Student: The target is a Mor transcription activator domain-containing protein from Hymenobacter: MKVIDILNQLDEKGQLVALYRSGCINVRTYAYRDVYLRWQTLRASMRYYEDNAGAVRQVAAEMEISVPSVYRAIAGMEKTTEA

The starting nanobody, numbered sequentially along its chain, is: QVQLVESGGGLVQPGGSLRLSCAASGSDFDLMIMGWYRQAPGKQRELVAHINTRGKTTYADSVKGRFTISRDNAKNTVYLQMNSLKPEDTAVYYCNERFKLGGLLRRRYRDLFTSWGQGTQVTVSS

Predicted complex (target, then binder):
Amino acid sequence: MKVIDILNQLDEKGQLVALYRSGCINVRTYAYRDVYLRWQTLRASMRYYEDNAGAVRQVAAEMEISVPSVYRAIAGMEKTTEA
Amino acid sequence: QVQLVESGGGLVQPGGSLRLSCAASGSDFDLMIMGWYRQAPGKQRELVAHINTRGKTTYADSVKGRFTISRDNAKNTVYLQMNSLKPEDTAVYYCNERFKLGGLLRRRYRDLFTSWGQGTQVTVSS
Repeated sequence: MKVIDILNQLDEKGQLVALYRSGCINVRTYAYRDVYLRWQTLRASMRYYEDNAGAVRQVAAEMEISVPSVYRAIAGMEKTTEA
Repeated sequence: QVQLVESGGGLVQPGGSLRLSCAASGSDFDLMIMGWYRQAPGKQRELVAHINTRGKTTYADSVKGRFTISRDNAKNTVYLQMNSLKPEDTAVYYCNERFKLGGLLRRRYRDLFTSWGQGTQVTVSS
């Protein structure tokens, strides 16, 4: 199961904010999820279809963060947690 | 649980200079928009300056040309260099950090991702 899937499930249950307020996750977790969700939306669009790098640059511009930070967010959200 | 700690305030004569510092305790500094706000007695807190993650700066008209905001991501610190100080600059100065969310989540979580320091007093007395 990818990290993004776990975070989405926790958010649907209203548990993600509780984890943040308790210190279990930080603003970077929220930021990375937000970046990832926006990137997925853009790369599914006609403008950025099959242009993952272009979508990355657009996310970086929209959220005023560096391109390496967008790639770190993508990598983090796509990590799998298998027992 | 990000803590912002301001320093560098004090008493100074008109025309003097001060440099404020704000150290952030979190590991996410490179993702944050940093800013300085001030509040004089009986007034609302107002923006002085902010600096985004790429170094772009914005200033209140009242401080343009006199104040400079900068950041050092390696030290998790934002600075405010205040030159040509006037009595009207007397206020408590607050450091602020926030994350700019995109898309549908922006309004829902805006206050969750905003942190404030405790403030540092700047007094410009003739």

How does it sit?

Tutor: The binder's CDR1 faces target Val27 and Arg28, CDR2 meets Glu64 and Ile65, and CDR3 covers Tyr20, Val27 and Tyr30 while reaching Asp34. Every structure and effect here is computed, not measured. Each round mutates the reference, the best binder so far.

Student: Is T53N with K100H harmful or helpful?

Tutor: Neither, by prediction, so the reference stays. Binder Thr53's contacts with target Glu64 and Ile65 disappear, as does Lys100's salt bridge to Glu64. Binder Asp28 gains a hydrogen bond to target Val27's backbone, which may compensate.

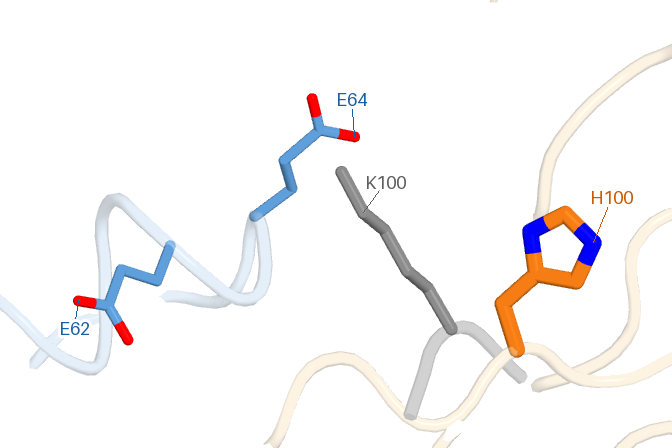
K100H near target Glu62 and Glu64, with the old side chain gray, the new orange and target residues blue. Throughout, dashed lines are the polar contacts of just the one model drawn; some don't hold up in repeat predictions, and the text doesn't count them.

Student: Does combining L31A, Y109K and F113V strengthen the binder's hold?

Tutor: No, predicted binding weakens, with no reliable pose. Binder Leu31 lies against target Arg28, Tyr109 against Val17 and Tyr30, and Phe113 against Tyr20, Val27 and Tyr30. Smaller or charged replacements probably cover these surfaces poorly.

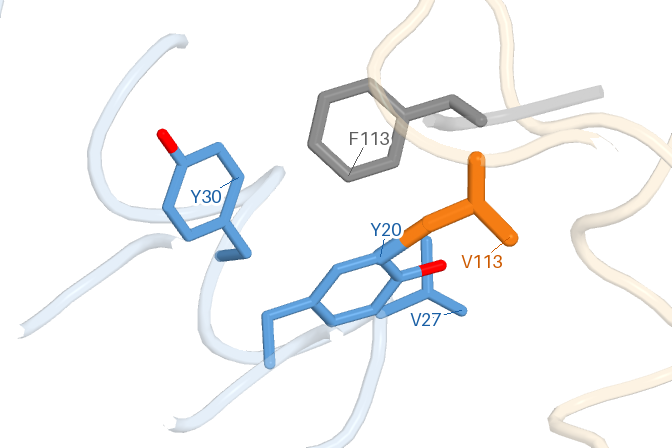
F113V beside target Tyr20, Val27 and Tyr30.

Student: True or false: D30I, L31F and F99G together would cost binding.

Tutor: True, in the prediction. The placement becomes uncertain. Isoleucine cannot replace binder Asp30's salt bridges to target Arg28 and Arg72, and glycine removes the Phe99 ring touching target Val27 and Ala31. Either could matter.

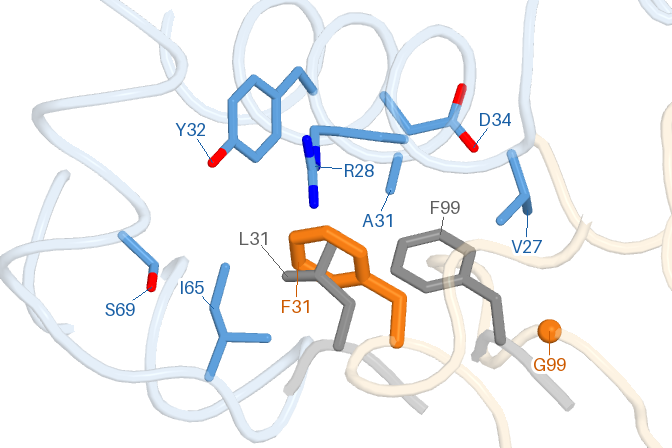
L31F and F99G near target Val27, Arg28 and Ala31.

Student: Tell me if D30L with F113H compromises binding.

Tutor: Yes, modelled binding suffers, and no clear pose emerges. Binder Asp30's charge goes again, while the more polar histidine may suit target Tyr20, Val27 and Tyr30 less than phenylalanine.

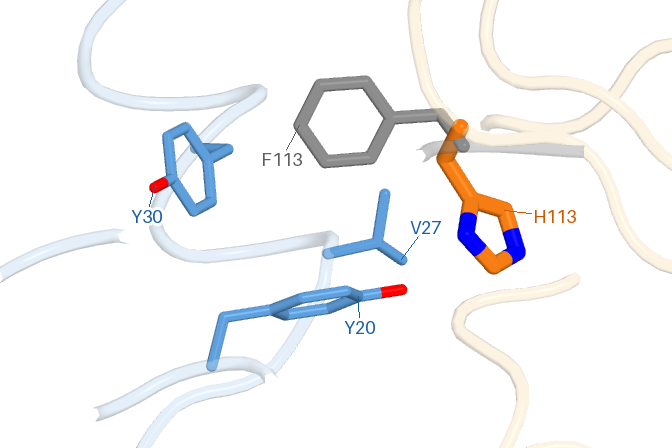
F113H, overlaid on the reference pose, beside target Tyr20, Val27 and Tyr30.

Student: Where does the R54K, Y109F, L112T variant stand?

Tutor: Behind the reference in predicted binding, without a dependable pose. Binder Tyr109 loses the hydroxyl that can bond to target Asp11. Threonine offers target Tyr20 less nonpolar surface, and lysine may miss Arg54's hydrogen bond to target Ala60's backbone.

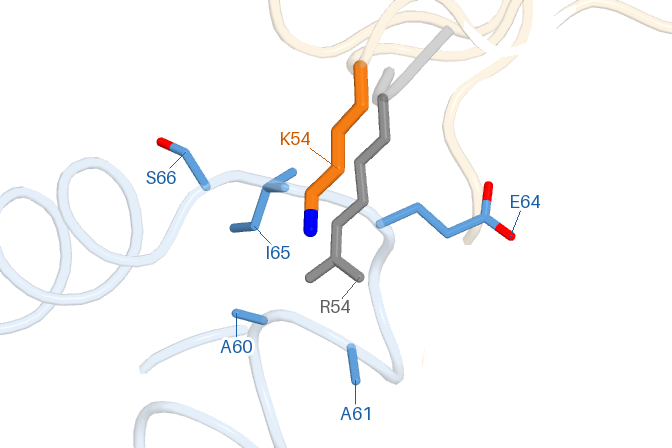
R54K near target Ala60, Glu64 and Ile65.

Student: Are F99G, G102N and L112I harmful or helpful together?

Tutor: Harmful, the prediction suggests, and the new contacts are unclear. Binder Phe99's ring is removed again, Leu112 changes shape against target Tyr20, and asparagine may disturb Gly102's backbone bond to target Asp34.

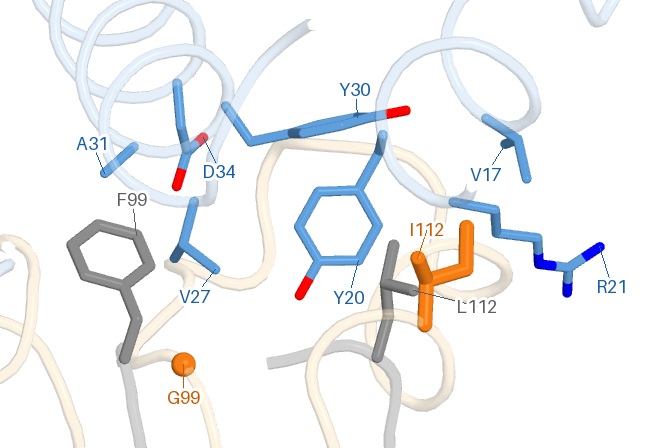
L112I and F99G near target Tyr20, Val27 and Ala31.

Student: Does L31T with F113L strengthen binding?

Tutor: No, computed binding drops, leaving the pose unresolved. Leucine stays hydrophobic but lacks binder Phe113's flat face for the target's tyrosines. Shortening binder Leu31 beside target Arg28 could equally be responsible.

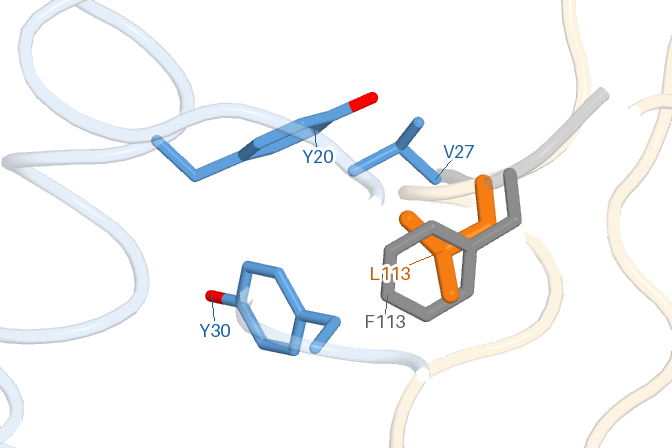
F113L beside target Tyr20, Val27 and Tyr30.

Student: True or false: D28Y with Y109R would cost binding.

Tutor: True, as modelled, with no convincing placement. Bulky tyrosine replaces binder Asp28, which hydrogen-bonds and salt-bridges to target Arg28. Arginine also brings charge where binder Tyr109 meets target Val17 and Tyr30.

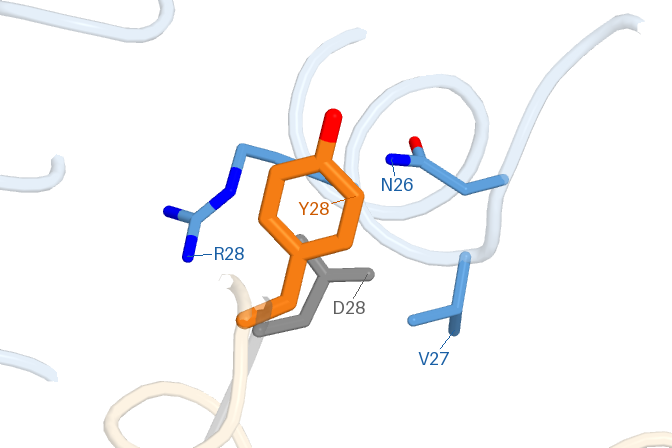
D28Y, overlaid on the reference pose, near target Val27 and Arg28.

Student: Tell me if D28Y with N52S compromises binding.

Tutor: Yes, it is expected to, and the pose is again uncertain. Tyrosine may crowd target Val27 and Arg28, though shortening binder Asn52 also threatens its hydrogen bond to target Glu64.

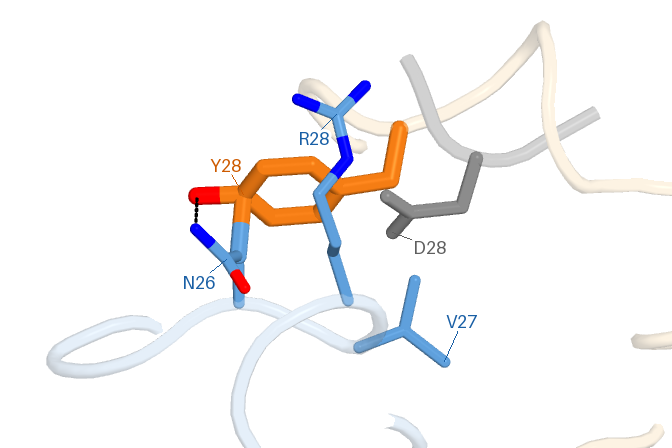
D28Y near target Asn26, Val27 and Arg28.

Student: Where do D28N, F29Y and Y109W leave the binder?

Tutor: Behind the reference, by prediction, with no trustworthy pose. Binder Asp28 loses its charge, and tryptophan cannot reproduce Tyr109's hydroxyl near target Asp11. Binder Phe29 has no steady target contact to explain its role.

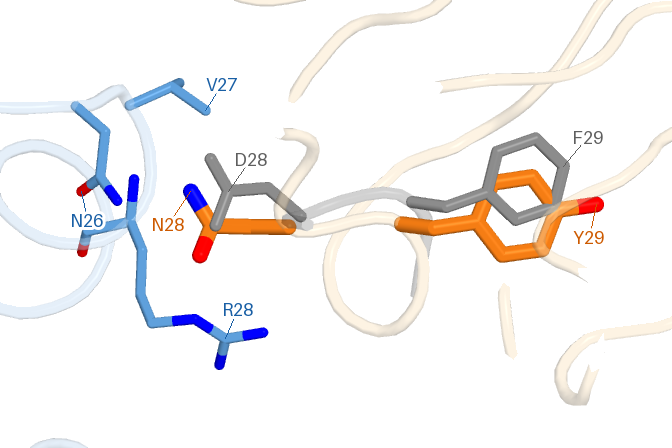
D28N and F29Y near target Val27 and Arg28.

Student: Is D28E with F113Y harmful or helpful?

Tutor: Harmful, the model indicates, and it settles on no pose. Both mutations are conservative, so fit may be tight where binder Asp28 meets target Arg28, or where Phe113 meets target Tyr20 and Tyr30.

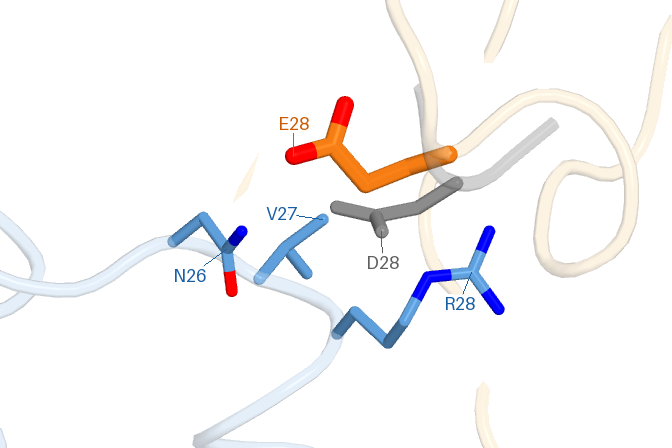
D28E near target Val27 and Arg28.

Student: Do D28S, T53G and G102V strengthen binding?

Tutor: Yes, predicted binding improves, making this the reference. Binder Ser28 gives up the salt bridge but keeps the hydrogen bond to target Arg28's backbone. Gly53 bonds backbone to backbone with target Glu64. Val102 keeps its backbone bond to target Asp34 and adds packing against Arg38, Glu62 and Met63. That added surface plausibly helps, though no mutation is isolated.

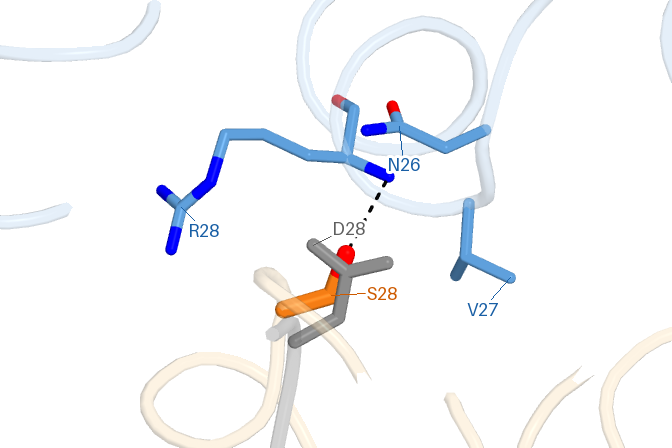
D28S near target Asn26, Val27 and Arg28.

Student: True or false: I33L, Y109S and L112M would cost binding.

Tutor: True, computationally, and the placement turns doubtful. Serine cannot cover target Val17 and Tyr30 as binder Tyr109 does. The other mutations reshape contacts with target Glu64 and Tyr20, so the cause is ambiguous.

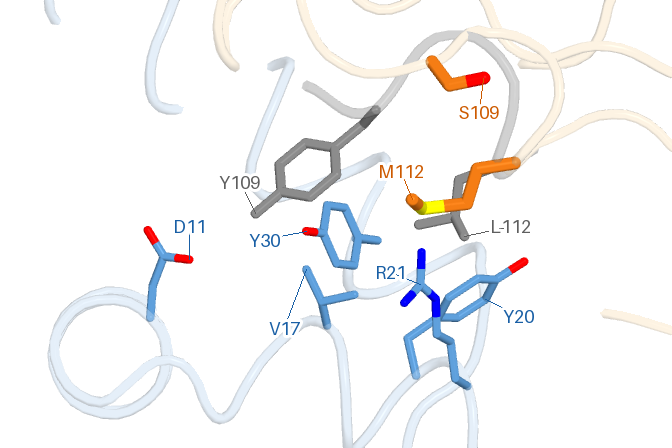
L112M and Y109S near target Val17, Tyr20 and Tyr30.

Student: Tell me if M32L with F113P compromises binding.

Tutor: Yes, predicted binding falls, without a credible pose. Proline removes binder Phe113's aromatic ring and constrains the backbone, while leucine alters Met32's contact with target Val27.

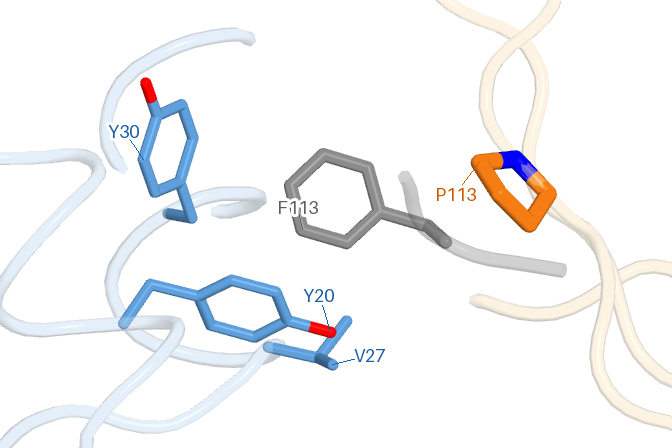
F113P, overlaid on the reference pose, beside target Tyr20, Val27 and Tyr30.

Student: Where does the F99I, L105Y, D111E variant stand?

Tutor: Ahead in modelled binding, so it becomes the reference. Binder Ile99 touches target Val27, where Phe99 lay against Ala31 and Met63. Tyr105 trades packing on target Asp34 for a graze of Arg33, and position 111 still makes no steady contact. Other contacts fade too, so the gain has no clear explanation.

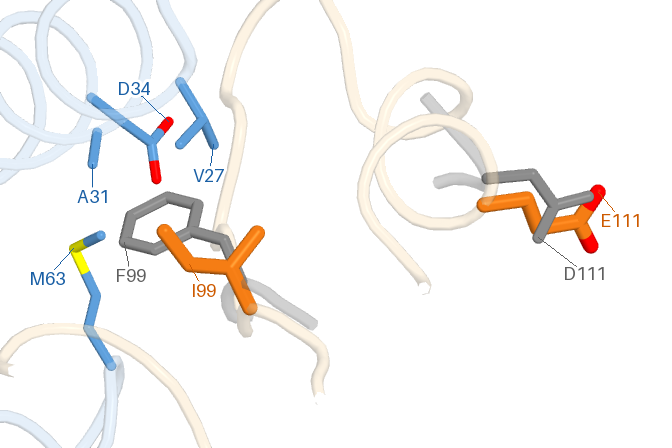
F99I and D111E, with target Val27, Ala31, Asp34 and Met63.

Student: Is G103T with R106G harmful or helpful?

Tutor: Helpful, by prediction, and both carry forward. Binder Thr103 keeps glycine's backbone bond to target Asp34 and adds packing against Leu37, plausibly through its methyl group. Position 106 makes no steady contact either way, but could affect the loop's shape.

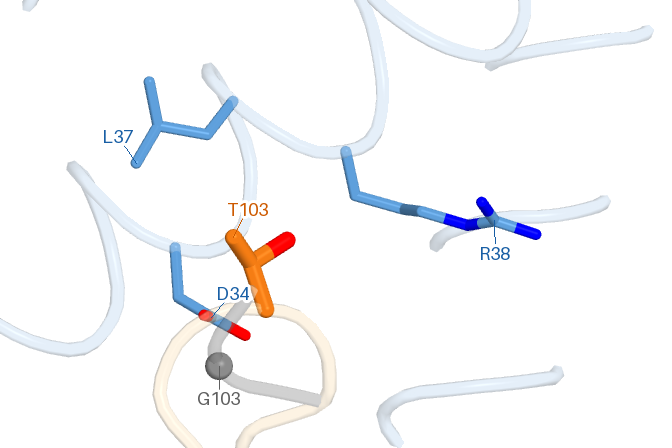
G103T beside target Asp34, Leu37 and Arg38.

Student: Does M32F with K100I strengthen binding?

Tutor: No, predicted binding is far weaker, with no reliable pose. Binder Met32 only brushes target Val27, whereas Lys100 lies along Met63 and Glu64 and salt-bridges the latter. Isoleucine may fit this acidic spot badly, though the first round tolerates histidine there without the bridge.

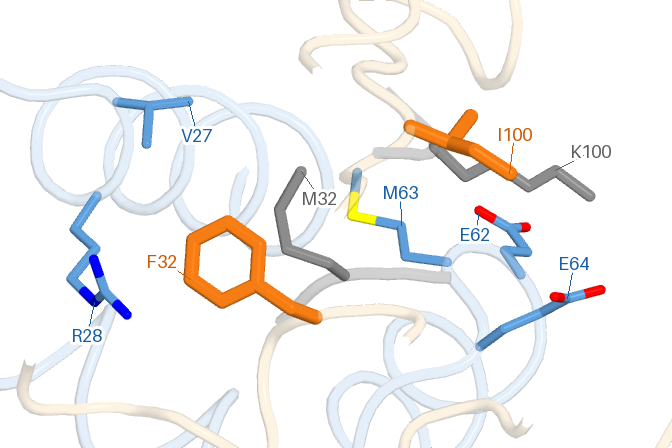
K100I and M32F near target Val27, Met63 and Glu64.

Student: True or false: N52G with R54N would cost binding.

Tutor: False; computed binding improves, and this becomes the reference. Binder Gly52 loses asparagine's hydrogen bond to target Glu64. Asn54 gives up arginine's contacts with target Ala60 and Ala61 but bonds backbone to backbone with Glu64. Binder Lys56 now salt-bridges Glu64, and Lys100 bonds to target Glu62's backbone. Smaller side chains may let CDR2 settle better.

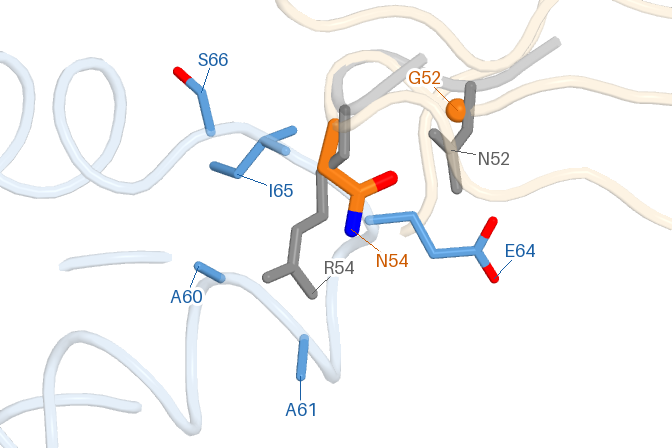
R54N and N52G near target Ala60, Glu64 and Ile65.

Student: Tell me if M32F with Y105L compromises binding.

Tutor: No, predicted binding is about level, so the reference stays. Binder Phe32 rests against target Val27 and Leu105 against Leu37, where their predecessors made little contact. However, binder Leu31 and Lys100 lose packing against target Ile65 and Glu62, respectively. Tolerating M32F here points to K100I for the earlier large drop, though the backgrounds differ.

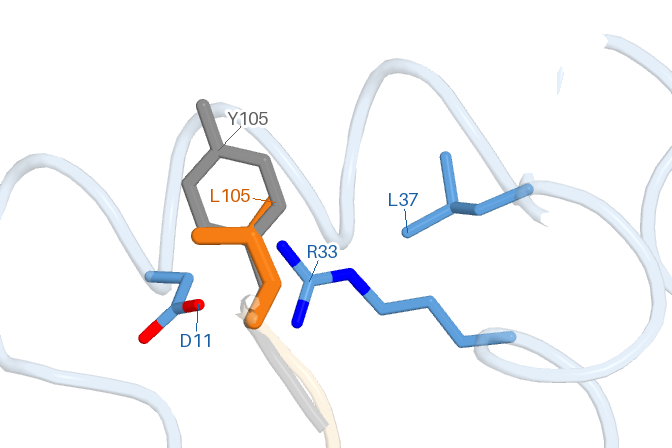
Y105L near target Arg33 and Leu37.

Student: Which design is best overall?

Tutor: The one combining D28S, N52G, T53G, R54N, F99I, G102V, G103T, L105Y, R106G and D111E. Its predicted binding is far better than the start's, with a confidently modelled interface.

Its sequence is: QVQLVESGGGLVQPGGSLRLSCAASGSSFDLMIMGWYRQAPGKQRELVAHIGGNGKTTYADSVKGRFTISRDNAKNTVYLQMNSLKPEDTAVYYCNERIKLVTLYGRRYRELFTSWGQGTQVTVSS

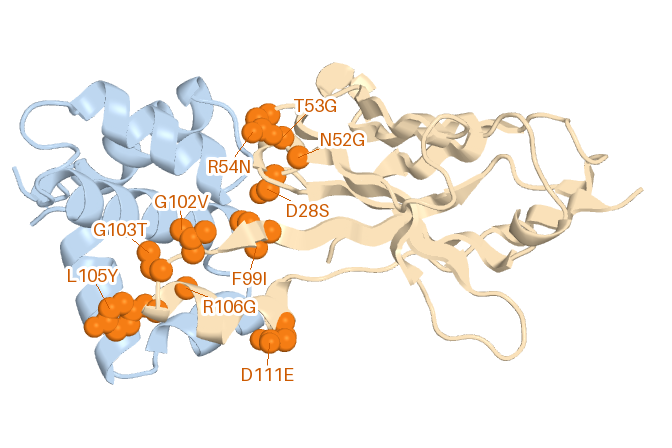
The final complex, with the target pale blue, the binder pale orange and side chains differing from the start as orange spheres.

Student: What does this target want from a binder?

Tutor: The predictions favor covering target Val17, Tyr20, Val27, Tyr30 and Ala31 with the binder's aromatic Tyr109 and Phe113 and aliphatic Ile99 and Leu112. Binder Val102 and Thr103 add compact, branched side chains while their backbones bond to target Asp34.

They also favor complementary charges: binder Asp30 facing target Arg28 and Arg72, Lys56 and Lys100 facing Glu64, and Arg108 facing Asp11. Small residues at binder positions 52 to 54 accompany backbone bonding to target Glu64, and Leu31 lies against target Arg28, Tyr32 and Ile65.

Avoid replacing binder Tyr109 or Phe113, enlarging position 28, putting glycine at 99, or making 30 or 100 hydrophobic. Every variant with such a mutation is predicted to bind worse, but each carries other mutations too, so these cautions remain inferences.